Substitutions in a minibinder against LprA

The target is lipoprotein LprA from Mycobacterium tuberculosis.

Target sequence: CSTEGDAGKASDTAATASNGDAAMLLKQATDAMRKVTGMHVRLAVTGDVPNLRVTKLEGDISNTPQTVATGSATLLVGNKSEDAKFVYVDGHLYSDLGQPGTYTDFGNGASIYNVSVLLDPNKGLANLLANLKDASVAGSQQADGVATTKITGNSSADDIATLAGSRLTSEDVKTVPTTVWIASDGSSHLVQIQIAPTKDTSVTLTMSDWGKQVTATKPV

Starting binder: NPLAPNSAVGILFHIIGMQVFIMFIHKLIKLDKKIRKIVDKKFGGASEEEKKRIVRYLRRPRKRKIVKEFKKVMKASG

Modelled complex:
Amino acid sequence: CSTEGDAGKASDTAATASNGDAAMLLKQATDAMRKVTGMHVRLAVTGDVPNLRVTKLEGDISNTPQTVATGSATLLVGNKSEDAKFVYVDGHLYSDLGQPGTYTDFGNGASIYNVSVLLDPNKGLANLLANLKDASVAGSQQADGVATTKITGNSSADDIATLAGSRLTSEDVKTVPTTVWIASDGSSHLVQIQIAPTKDTSVTLTMSDWGKQVTATKPV
Amino acid sequence: NPLAPNSAVGILFHIIGMQVFIMFIHKLIKLDKKIRKIVDKKFGGASEEEKKRIVRYLRRPRKRKIVKEFKKVMKASG
């Protein structure tokens, strides 16, 4: 229910307690996300985000013993959206992008996008949580059918660029409004994160199936 | 460390890789369209399944060249 305090002196006390609660919840979520070895992910993009070619993605990833990922995505190629399936295995990116139904071995996938970064404890989602600034609890709500605590704050544009593989803002914009939804079921997993690189844009990542193991064989 | 993932230089290297990838995907798409146009002109009476087989056959050596060039560029830029 309501998580906002009353106006006046109670509001000052509630705001201070809310900020302390946000820091504690973010630390718990950071610690939980550093231990995640696999997950299901969905990505959705609203508006034209600078330098972001993926506009939709759904797939699975795990990192033990090596990073494996499979799924589908929609990418901007020129001025058109192209749907693709992908397999990342043994360090190679395989995809039918550009030739639907026909996979190509594009070689070293990390040179295109370092998929391992998503679960990297120092550069990935856990790092965004650890470095979220001006964080404040914004209430309780459902996210992707999971009970969560919503926290708003600001991410470093550089941290986002490391995770995204490209800078999503102009050079002079150093921070990005960010909202995170942390599971309140005791797991403290990050269920959803939304960033707003510019006023009319958003990138939303939704996660589930924490700890899943993913296997794949090269499709070619 | 200029190549650290969260440095300005490290971020630039990642941006270049995706942009090069998308440029080569665009080349693959244009190759497909060019070959399909040729097949439609020369084999207009063939079934769609037969045309697809002909397109795959004609594009394969050119696709290999494009992908080889892509891998060479990506190795040199990494």

All structures and binding effects here are computed, not measured.

Design 1. Problem: Are L28→I and F70→L together predicted to be a help, a hindrance, or neither for binding? Solution: A large hindrance. In the starting binder, L28 in helix 2 and F70 in helix 3 both rest against target F106, and F70 also meets target I112. The variant cannot be placed reliably on the target. Reshaping one side chain and removing the other's ring may spoil this hydrophobic fit, though neither substitution can be blamed alone. The start remains the running best.

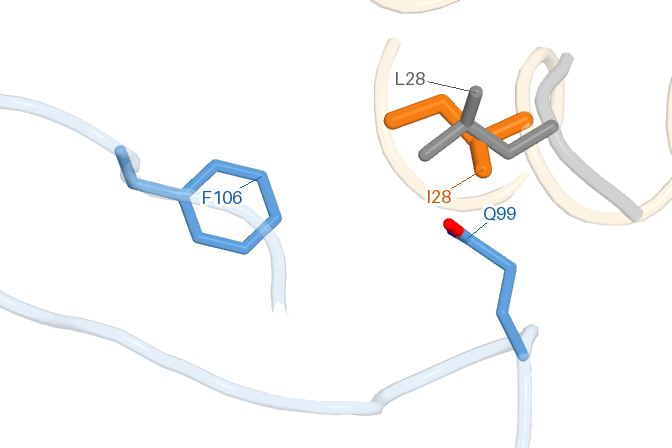
L28→I beside target Q99 and F106, with the old side chain gray, the new one orange and target residues blue. Here and below, any dashes link polar atoms that lie close in one sampled model; the description keeps to bonds found in a majority of the models.

Design 2. Problem: Is this binder improved by D32→R? Solution: It appears not; predicted binding hardly changes. Binder D32 in helix 2 hydrogen-bonds to target Q99, whereas arginine bonds to the backbone of target G98. Contacts elsewhere come and go, suggesting an even trade. The substitution is not kept.

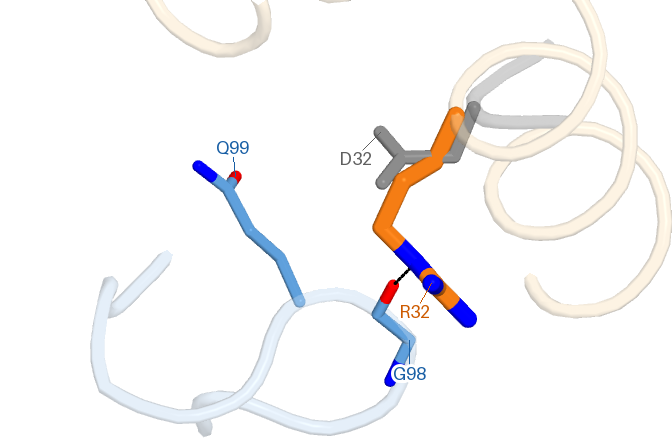
D32→R with target G98 and Q99.

Design 3. Problem: Say the binder carries K63→S. Gain, loss, or no real change in predicted binding? Solution: A large loss. Binder K63 in helix 3 lies against target Q99 and T104 and hydrogen-bonds to them. Serine is probably too short to do the same, and no dependable binding arrangement emerges. K63 stays.

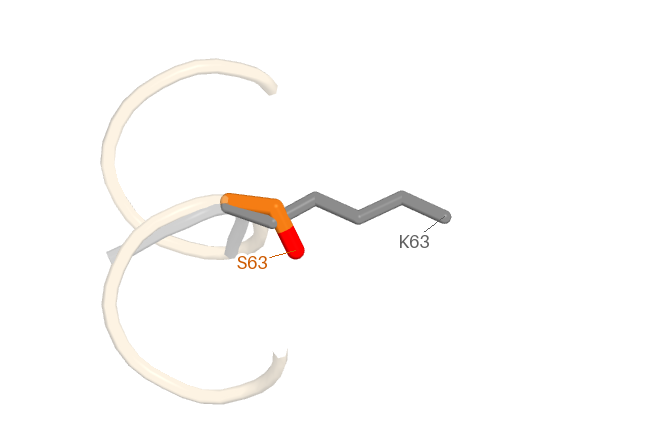
K63→S, with the old binder laid onto the new pose.

Design 4. Problem: Does K63→Y make this binder stickier to the target? Solution: No, it is predicted to be far less sticky, so K63 stays. The binder's placement is again uncertain. Tyrosine is longer than serine and can hydrogen-bond, which suggests that lysine's flexibility or charged tip matters as well as its reach.

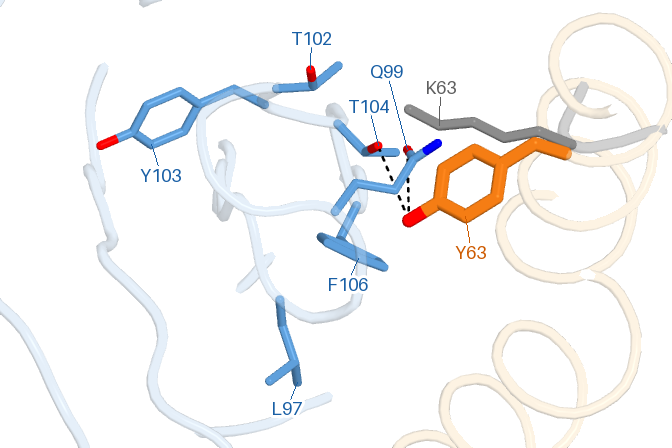
K63→Y among target residues including Q99, T104 and F106.

Design 5. Problem: Up, down, or flat: how do K63→L and K71→W together affect computed binding? Solution: Far down, and neither is kept. Binder K71 in helix 3 hydrogen-bonds to the backbone of target D105 and leans on target D105 and F106. The variant has no trustworthy pose. Replacing both lysines with hydrophobic residues probably removes polar anchors, but their separate effects are unknown.

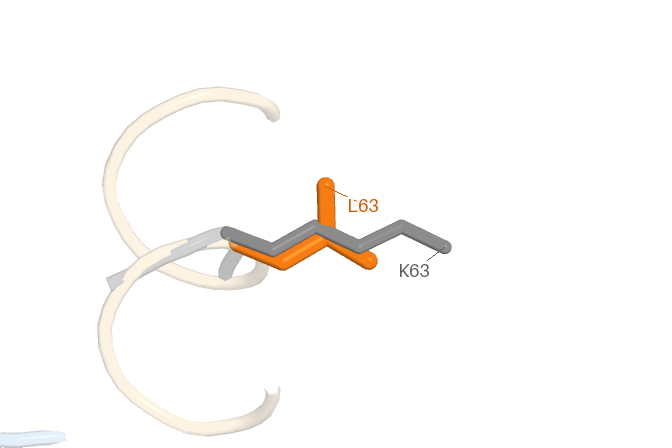
K63→L, with the old binder superimposed on the new pose.

Design 6. Problem: What is your verdict on I11→A: a help, a hindrance, or neither? Solution: A predicted help. Binder I11 in helix 1 only grazes target R167, and alanine makes no lasting contact. The binder shifts on the target, perhaps because the smaller side chain allows a better seat, but the contacts do not explain the gain. This becomes the running best.

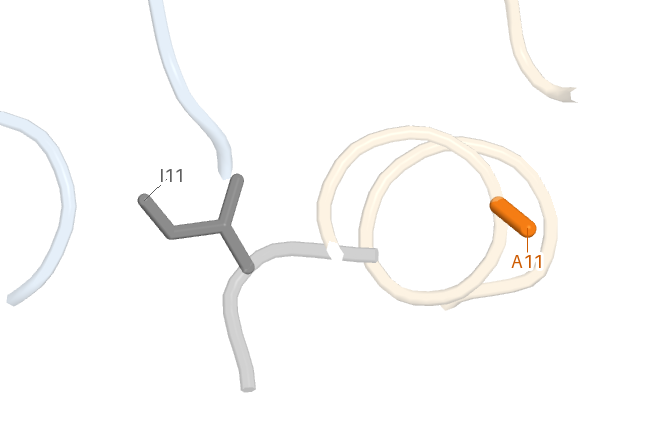
I11→A, with the old binder laid onto the new pose.

Design 7. Problem: Is the running best improved by N1→H? Solution: It appears not; predicted binding worsens, so N1 stays. Neither residue at the binder's N-terminus holds on to the target. The pose moves, with binder Q19 gaining a hydrogen bond to target N51 and binder R59 losing its bond to target T102. These changes offer no clear cause.

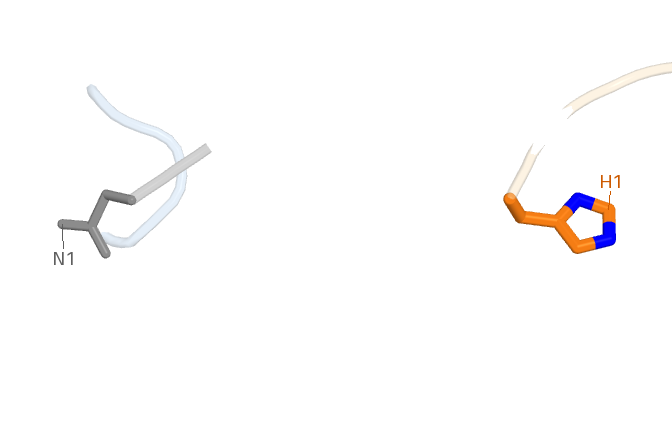
N1→H, with the old binder overlaid on the new pose.

Design 8. Problem: Say we put K71→H into the binder. Gain, loss, or no real change? Solution: A predicted loss, so K71 stays. Histidine preserves the bond to the target's D105 backbone and the contact with its F106. However, the binder shifts, parting its L28 from target F106 and its I29 from target E82. Keeping the bond with a shorter side chain may cost packing along helix 2.

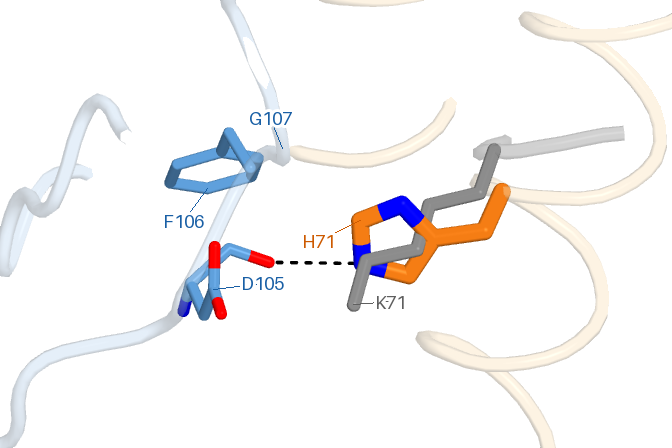
K71→H with target D105, F106 and G107.

Design 9. Problem: Does K71→Y make the binder stickier? Solution: No, it is computed to be far less sticky and is dropped. Tyrosine still bonds to the target's D105 backbone, but the pose changes, and neither it nor binder L28 retains contact with target F106. As with histidine, a rigid ring seems a poor replacement for lysine's flexible chain.

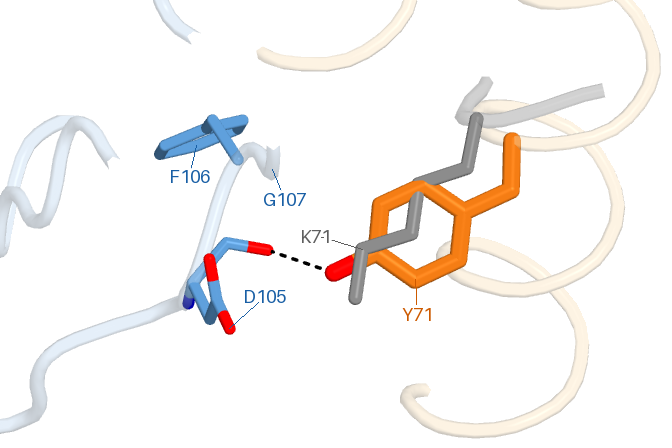
K71→Y with target D105, F106 and G107.

Design 10. Problem: Up, down, or flat: where does H26→D send predicted binding? Solution: Flat. At this helix 2 position, histidine and aspartate both touch target V77, so the contact apparently does not require a ring. The running best keeps H26.

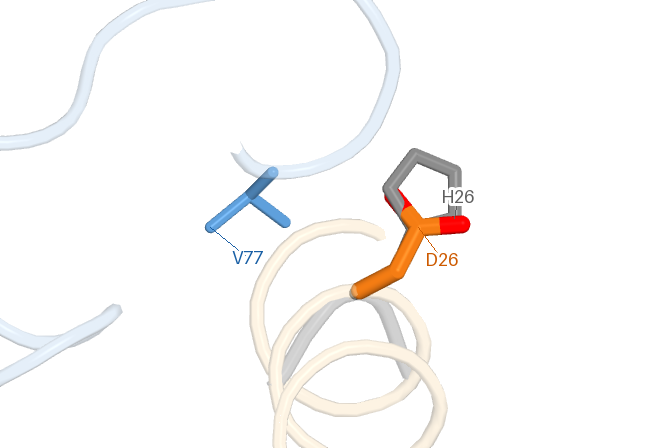
H26→D beside target V77.

Design 11. Problem: Would you call I22→M a help, a hindrance, or neither for predicted binding? Solution: Neither, really. Both side chains reach from helix 2 to target R53 and V77. Methionine is hydrophobic and similar in volume to isoleucine, so it plausibly does the same job. I22 stays.

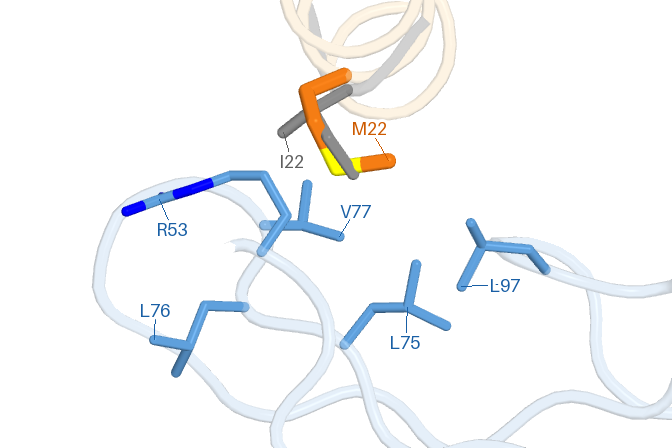
I22→M among target residues including R53, L75 and V77.

Design 12. Problem: Is this binder improved by I15→N? Solution: It appears so; predicted binding strengthens. Binder I15, in the loop before helix 2, has no stable target contact in the running best. Asparagine hydrogen-bonds to the backbone of target I112 and A164 and sits against target G165. Its amide can pair with backbone groups as isoleucine's side chain cannot, which probably anchors the loop. Nearby, binder L12 gains contact with target I160, and binder F13 with target I195. I15→N joins I11→A in the running best.

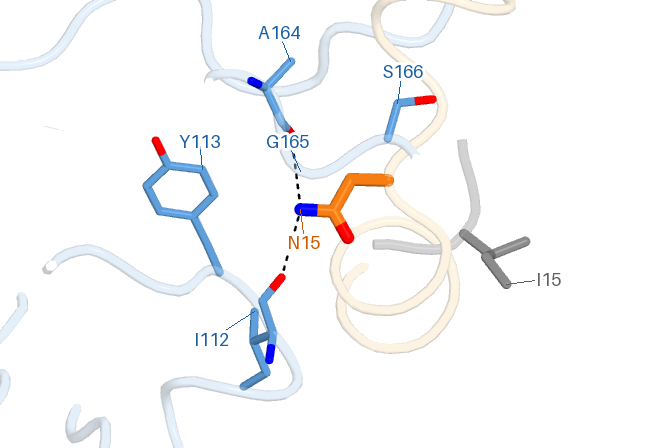
I15→N near target I112, A164 and G165, with the old binder laid onto the new pose.

Design 13. Problem: Suppose the binder receives A4→G. Gain, loss, or no real change in modelled binding? Solution: No real change. Binder A4, in the opening loop, makes no persistent contact, and glycine merely brushes target P50. The methyl group seems to matter little, and A4 stays.

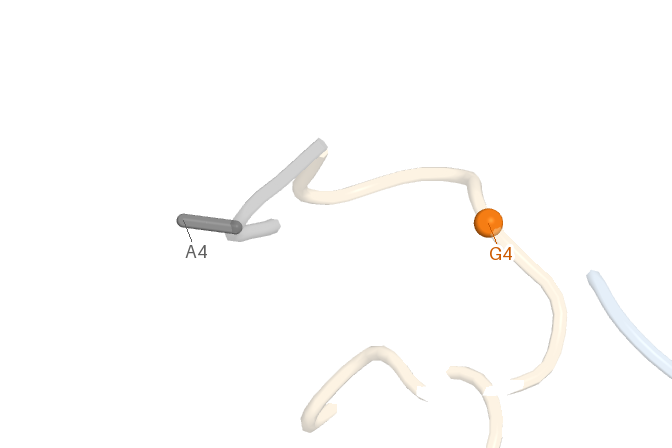
A4→G, with the old binder superimposed on the new pose.

Design 14. Problem: Do F13→M and I25→V together make the binder stickier? Solution: No, it is predicted to be about equally sticky. Binder F13 in helix 1 occupies a largely hydrophobic patch of target V49, N51, L52, I160, A164, I195 and P197, of which methionine reaches only V49 and L52. In helix 2, valine preserves isoleucine's contacts with target V77, L97 and F106. New contacts, including a hydrogen bond from binder H14 to target N51, may offset the lost packing. Neither substitution is kept.

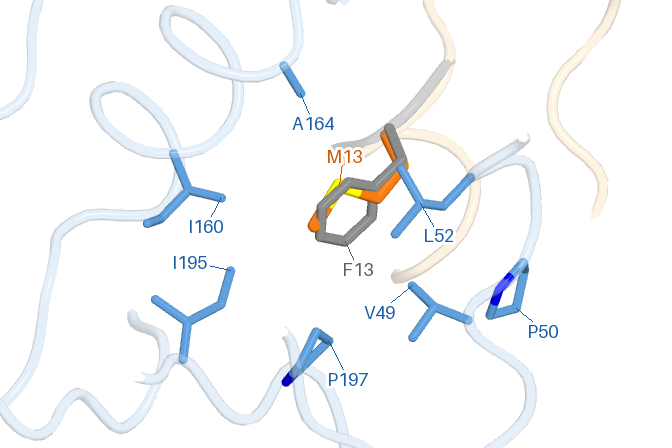
F13→M among target residues including V49, L52, I160 and I195.

Design 15. Problem: Up, down, or flat: how do D32→R and R59→M together affect predicted binding? Solution: Slightly up. Binder D32 has no consistent contact in the running best, whereas arginine bonds to the target's G98 backbone and lies along its Q99 and P100. In helix 3, methionine settles against target Q99, which binder R59 only skimmed. The pair may fit this target loop more closely. D32→R alone was neutral, but in an earlier binder, so credit cannot be divided. Both are kept.

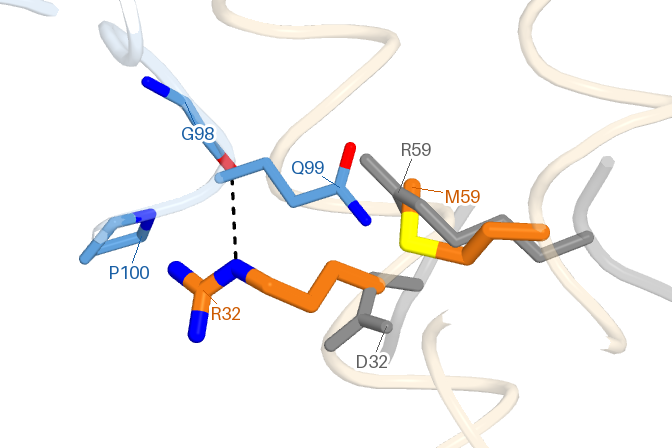
D32→R and R59→M with target G98, Q99 and P100.

The overall best carries I11→A, I15→N, D32→R and R59→M. Its interface is modelled with confidence, and it is predicted to bind far better than the start.

Best binder: NPLAPNSAVGALFHNIGMQVFIMFIHKLIKLRKKIRKIVDKKFGGASEEEKKRIVRYLMRPRKRKIVKEFKKVMKASG

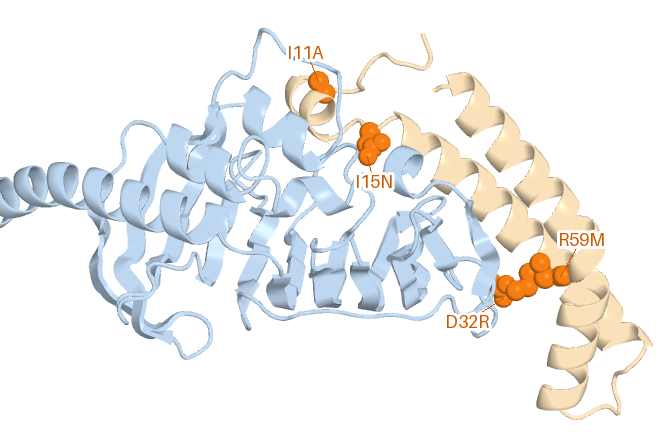
The whole final complex, with the target pale blue, the binder pale orange and side chains that differ from the start as orange spheres.

What does LprA want from a binder? The predictions favor a hydrophobic face, here binder F21, I22, I25 and F70, over target V77, L97, F106 and I112. Binder F13 covers another hydrophobic patch. Methionine is tolerated at binder position 22, as is methionine at 13 paired with valine at 25.

Around this packing, the predictions favor polar anchors: binder K63 for target Q99 and T104, binder K71 for the target's D105 backbone, and binder N15 for the target backbone at I112 and A164. They also prefer a small alanine at binder position 11 and, slightly, arginine at 32 together with methionine at 59. They disfavor serine or tyrosine at 63, rings at 71, histidine at 1, and the pairs K63→L with K71→W and L28→I with F70→L.